# Mutating a minibinder against an SRPBCC family protein

The target is an SRPBCC family protein from Bdelloidea.

Target sequence: MKFHFEHQVVLPSIPVDLAFERLTSASYVEQVVRLSDLADEFELISNEGDVIRYQFVENISMMGGLIKKQLPIIVKQTRDRNKMTLLYESDVDKGTVTTVKWRSFKATEDGGTLVSETVDGECPMLYQPMTKLEGHKALVAHMSKYHTLFN

Starting binder, 90 residues: NIKAYAEELIELAEANPDPDVPIAKKQISILKKILKALNKAGANSPAGKRIKKFIIFLKDFVKEEEEIDKEEEAATGGKGSKKKRKKRRQ

Folding the sequences together gives this model.
């Protein structure tokens, strides 16, 4: 089953070049991932400049708390400085869920940065109701914490 | 027992990411067993509410698929239509 989410946040007074570098670089990727309280066991696999690969686990609760699982996640991130974009491609639980996320950066008129994200993915049909409800909330919660990387 | 049913459901869902009607009916059956066990432990639990939503979702899927099957049966009154479908390529 396919799913799609979108969200935007503004980072006030953070120049676009700084926002791009901190939210796309290998040196900060663990901190960005760990903005999720569910994320753990981060490991950088490779760093090829604009293409990085890493893995981590998410500790999730399924079916209203009946099942608690640790899901392995493998990620390939590709950034493009000219387009001010990041492409995030993930494999969750050995292909059970796949996602493609775009993060884009645009300067605001008042000296900040607009960060826009779109998420597209596929999951087993049974997971569609949970993914629709919780996936968007998780995206919103994660992006709401981006400002903490600049304090 | 609830945990065992939940694990069975997860395994079935992961093995069948795009279920057919028989598989979806199995998932509904397992979900109903979980819900019955939860209701014995107490009504209106957060898990029980989530299970009811899953059941409704799967029942809607089964209803839609069975309507499609009816429409295909009504549209395929002739042998030629079935031959055309079997001769489809990748």

All structures here are computed models of binder and target, and every binding outcome is a prediction drawn from them, not a measurement.

## 1. I10→L

Bearing I10→L in its first helix, the binder is predicted to bind with about unchanged strength. The mutation keeps the side chain's size and hydrophobicity and only moves its branch point. Neither version settles reliably on the target, and the starting design remains the reference.

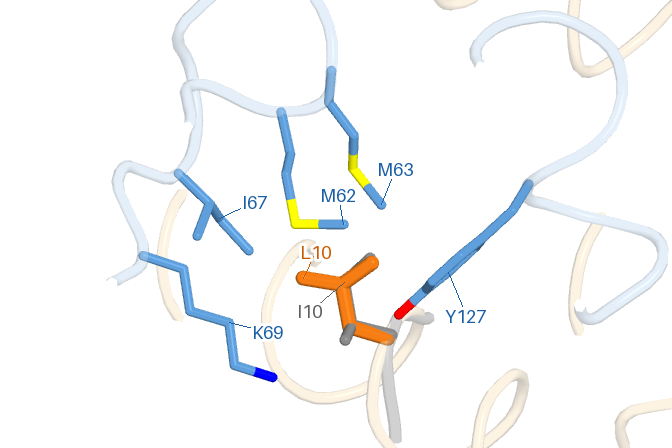
Binder mutation I10→L near target M62, M63, I67, K69 and Y127, with the old side chain in gray, the new one in orange and target residues in blue. Here and below, any dashes link polar atoms that lie close in one sampled model; the text follows the consensus of the predictions, so the two can differ.

## 2. I10→E

If I10→E goes ahead, the reference is expected to be the better binder. There is no dependable pose to interpret, but tolerating leucine and not glutamate suggests that this position prefers a nonpolar side chain. The mutation is dropped.

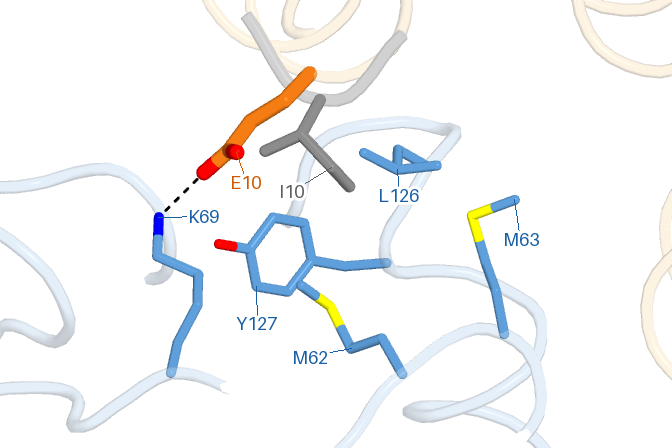
Binder mutation I10→E with target M62, M63, K69, L126 and Y127.

## 3. Q27→N/A47→E

The Q27→N/A47→E variant is modelled as a worse binder than the reference. It shortens an amide in binder helix 2 and adds a charge in helix 3. With the binding mode still uncertain, neither can be singled out, and neither is kept.

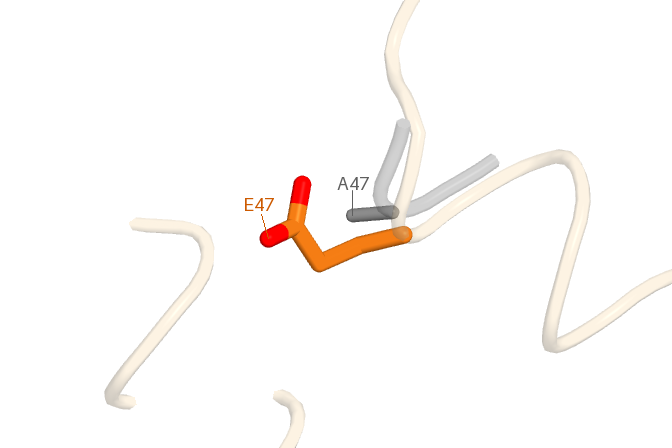
Binder mutation A47→E, with the old binder laid onto the new pose and no target residue near enough to draw.

## 4. A6→I/R50→S

In predicted binding, the A6→I/R50→S variant is essentially unchanged. Binder helix 1 gains hydrophobic bulk and helix 3 loses a long, positive side chain, yet no clear docking arrangement emerges. The reference stays.

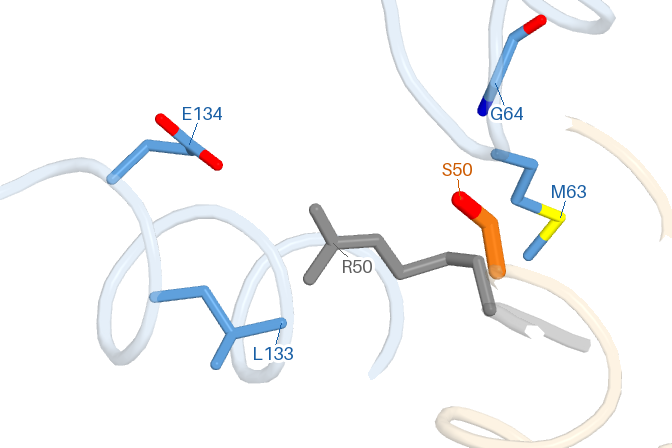
Binder mutation R50→S with target M63, G64, L133 and E134.

## 5. F61→N

The F61→N variant shows reduced binding in the prediction. A small amide replaces an aromatic ring in binder helix 3. Lost hydrophobic surface may be the cost, though neither model is reliable enough to show it. F61 is retained.

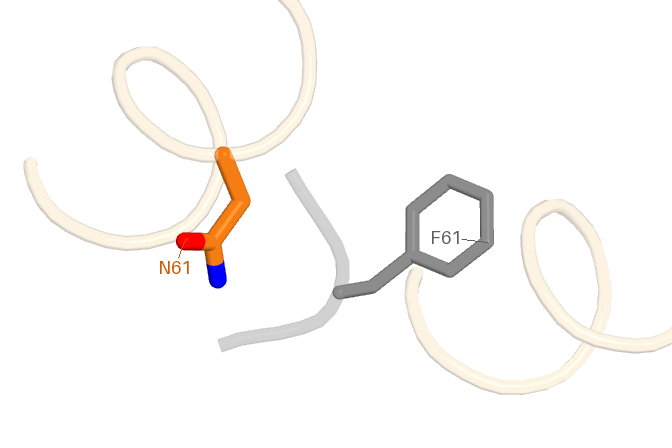
Binder mutation F61→N, with the old binder laid onto the new pose and no target residue within drawing range.

## 6. E14→W

With E14→W, the binder is predicted to hold the target less strongly. Binder helix 1 trades a flexible, charged side chain for a bulky aromatic one. The pose remains unresolved, so contacts offer no explanation, and E14 stays.

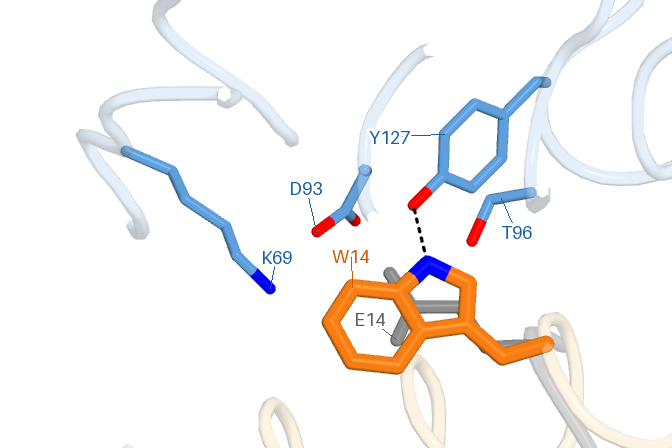
Binder mutation E14→W with target K69, D93, T96 and Y127.

## 7. I34→E

Making I34→E is expected to leave the reference the stronger binder. A charge at this hydrophobic position in helix 2 could disturb the binder's own packing, but that is an inference from chemistry alone, since neither version docks convincingly. The mutation is discarded.

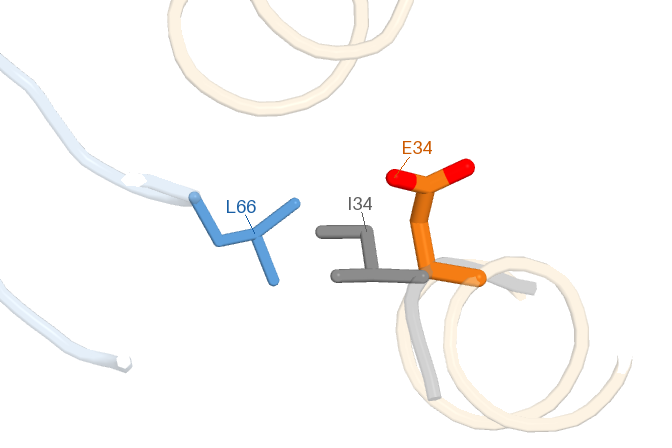
Binder mutation I34→E near target L66, with the old binder laid onto the new pose.

## 8. F57→I

Against this target, the F57→I variant is a worse predicted binder than the reference. The side chain in binder helix 3 stays hydrophobic but becomes smaller and β-branched. Shape may therefore matter here, although there is no trustworthy pose to check. F57 is kept.

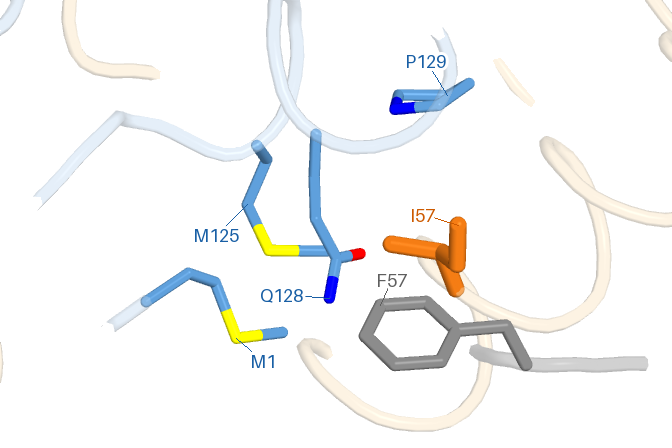
Binder mutation F57→I with target M1, M125, Q128 and P129.

## 9. F54→N

Computed binding for the F54→N variant is greatly improved. The binder now takes up a well-defined pose, in which N54 of helix 3 only grazes target L126 and P129. Much of the contact lies elsewhere: binder L9, I10 and A13 in helix 1 meet a hydrophobic patch formed by target M62, M63, I67 and L126.

Since asparagine contributes so little directly, the gain plausibly comes from removing a ring that hindered this arrangement. The variant becomes the reference.

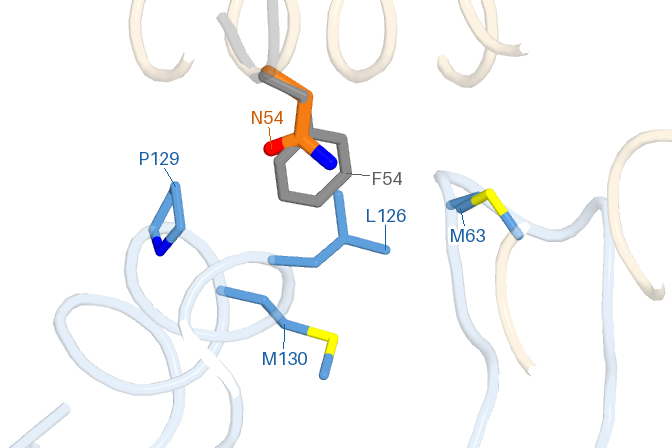
Binder mutation F54→N with target M63, L126, P129 and M130.

## 10. L9→Y

The L9→Y variant shows sharply reduced predicted binding. In the reference, binder L9 rests against both M63 in a target loop and L126 in a target helix. With tyrosine, the defined pose disappears. The larger, polar-tipped ring probably fits poorly between them as the binder currently sits. The reference is unchanged.

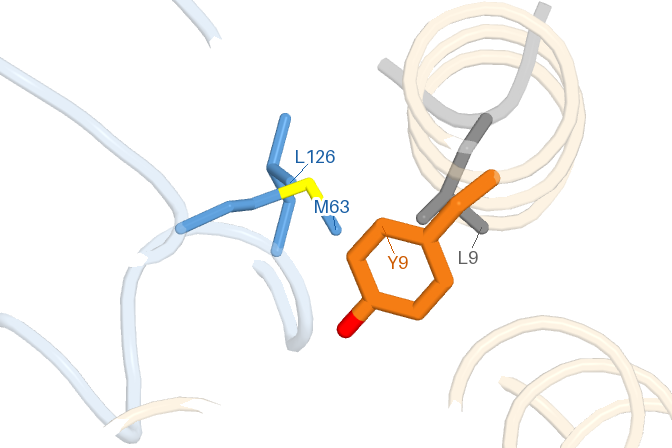
Binder mutation L9→Y with target M63 and L126.

## 11. P17→L

Carrying P17→L, the binder is predicted to bind far less strongly. P17, in the loop after binder helix 1, lies against target P124 and makes a backbone-to-backbone hydrogen bond with target M125. The variant has no reliable pose. Proline's ring restricts the backbone and may hold the loop in shape for that bond, which leucine would not do. P17 stays.

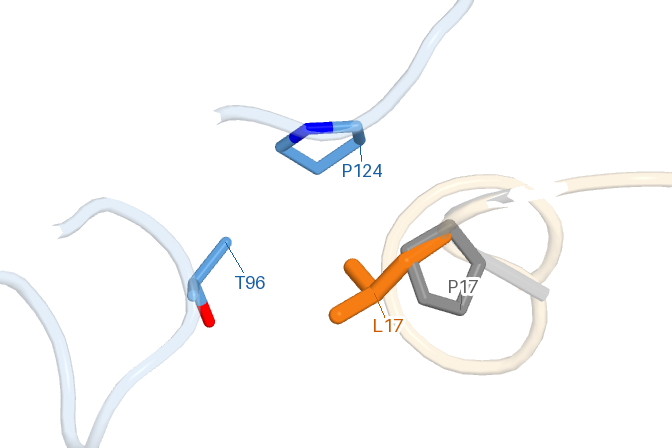
Binder mutation P17→L with target T96 and P124.

## 12. R50→K/N54→W

If R50→K/N54→W is adopted, the reference is expected to remain the better binder. Binder R50 contacts target G64 and forms a salt bridge with target E134, whereas K50 merely brushes both. W54 does much more than N54, packing against target M63, L126 and M130 and hydrogen bonding to the L126 backbone. Binder L58 also reaches target L126, while binder A47 leaves target G64.

The new contacts do not yield a better prediction. A cost for bulk at position 54 would agree with the phenylalanine result, but the lysine could also be responsible. Neither is carried forward.

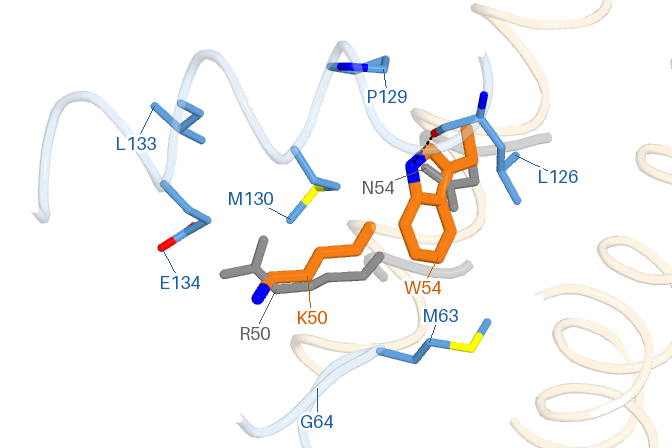
Binder mutations R50→K/N54→W with target M63, G64, L126, P129, M130, L133 and E134.

## 13. A13→L

The A13→L variant is modelled as a far worse binder than the reference. The methyl group of binder A13 sits directly against target L126, and with leucine the binder no longer docks in a defined way. Helix 1 apparently approaches too closely here to admit a larger side chain, even a hydrophobic one. A13 is retained.

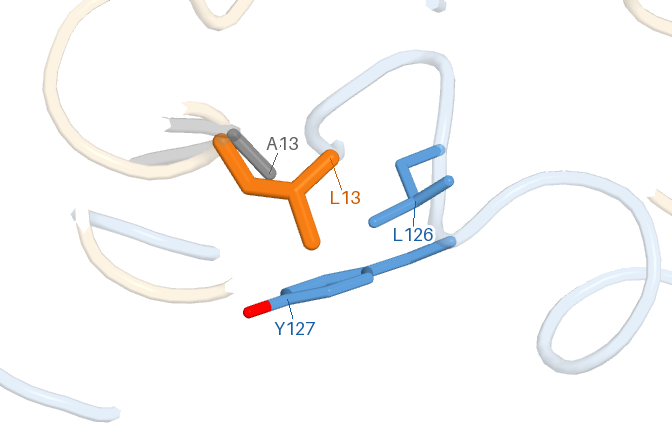
Binder mutation A13→L with target L126 and Y127, the variant laid onto the earlier design's pose.

## 14. L9→Y/A47→M

In terms of predicted binding, the L9→Y/A47→M variant is about level with the reference. The pose shifts, and Y9 lies against target M63 and I67, where L9 met M63 and L126. Binder A47 touches only target G64, but M47 extends along G64, G65 and L66.

Binder P17 gains packing and a backbone hydrogen bond with target L126, and binder A6 moves from target I67 to L66. Binder I2 loses target L66, and binder I10 loses target M62.

Because L9→Y alone is so damaging in the models, A47→M evidently compensates, perhaps by supporting a pose with room for the ring. With no net gain, the reference stays.

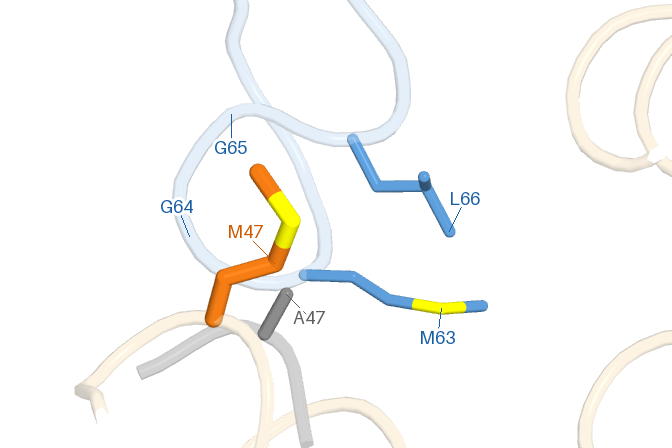
Binder mutation A47→M with target M63, G64, G65 and L66.

## 15. R89→K

The R89→K variant shows essentially unchanged computed binding. This position in binder helix 4, next to the C-terminus, has no persistent contact with the target as either residue, and the positive charge is preserved. The mutation is not taken up.

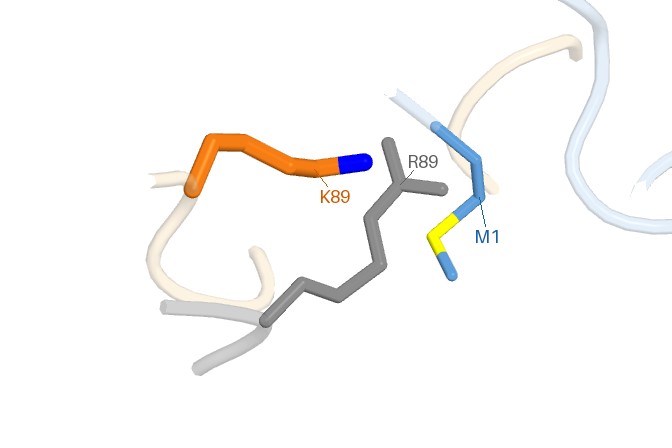
Binder mutation R89→K with target M1, the old binder laid onto the new pose.

## 16. L9→G

Bearing L9→G, the binder is predicted to bind much more weakly. Glycine removes the side chain that spans target M63 and L126, and the pose becomes uncertain. It also favors helices poorly, so both lost packing and a looser helix 1 may contribute. L9 stays.

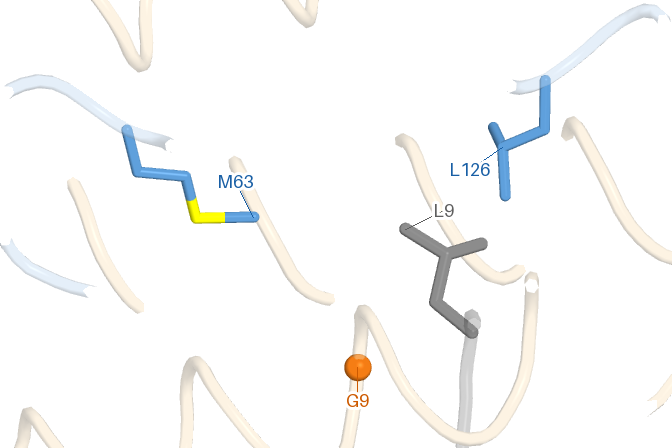
Binder mutation L9→G with target M63 and L126.

## 17. A15→E/E66→L

With A15→E/E66→L in place, the binder is expected to outperform the reference by a wide margin. Neither binder position, 15 in helix 1 or 66 in helix 3, touches the target steadily before or after.

The pose does shift. Binder A6 gains target L66, binder I51 meets target G65, and binder R50 hydrogen bonds to the backbone of target G64. The R50 salt bridge with target E134 is lost, as are the contacts of binder A47 with target G64 and binder F57 with target M125.

The effect seems indirect, perhaps through how the binder's helices sit together, and cannot be assigned to either mutation. Both enter the new reference.

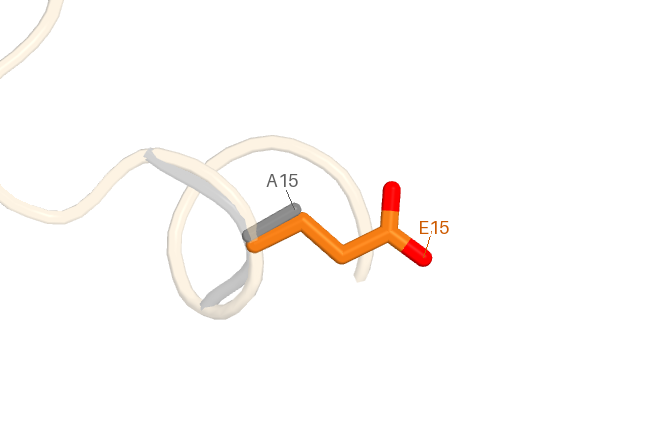
Binder mutation A15→E, with no target residue close enough to draw.

## 18. I2→L/I10→L

The I2→L/I10→L variant is predicted to be about as good a binder as the reference. Binder L2 covers target L66 just as I2 does. Binder L10 keeps target M62, M63 and I67 and adds Y127, while binder A6 loses target M63. These hydrophobic sites appear to accept either isomer, and the reference stands.

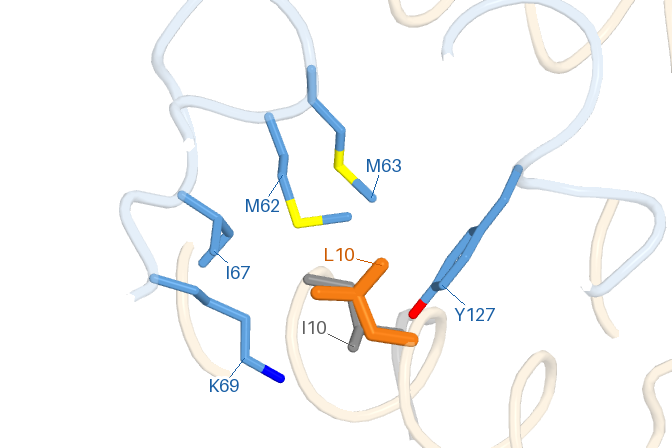
Binder mutation I10→L with target M62, M63, I67, K69 and Y127.

## The resulting design

The best design carries A15→E/F54→N/E66→L. It has a confidently modelled interface and far better predicted binding than the start.

Final binder: NIKAYAEELIELAEENPDPDVPIAKKQISILKKILKALNKAGANSPAGKRIKKNIIFLKDFVKEELEIDKEEEAATGGKGSKKKRKKRRQ

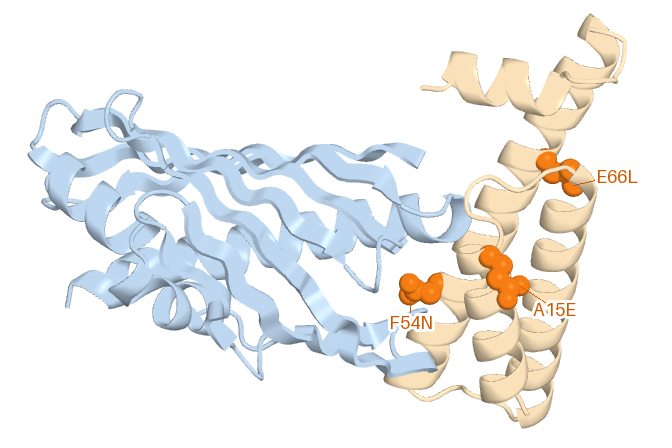
The whole final complex, with the target in pale blue, the binder in pale orange and the side chains that differ from the start as orange spheres.

## What this target wants from a binder

The predictions favor closely fitted hydrophobic packing over target M62, M63, L66, I67 and L126, supplied mainly by binder helix 1 through I2, A6, L9, I10 and A13. Positions 2 and 10 accept isoleucine or leucine. Position 9 favors leucine, with tyrosine tolerated only alongside M47, and position 13 favors staying small.

At the edge of this patch, binder E14 forms a salt bridge with target K69 and a hydrogen bond with Y127, despite the like charge of target D93 nearby. Binder P17 is favored for packing against target P124 and pairing its backbone with M125.

Binder helix 3 covers the target's M63–L66 stretch with R50, I51, N54 and I55, where the small, polar N54 is much preferred to phenylalanine. Binder F57 and F61 lie on target P129, and binder P19, F61, V62 and E65 surround target M125. These contacts may explain why replacing E14, F57 or F61 fares worse, though those variants precede any reliable pose.

The models argue against a negative charge at binder position 10, glycine at 9, extra bulk at 13, a large aromatic at 54 and loss of the proline at 17. They favor keeping binder E15 and L66 together although neither holds steady contact with the target, and they suggest that overall fit matters more than adding contacts at any one position.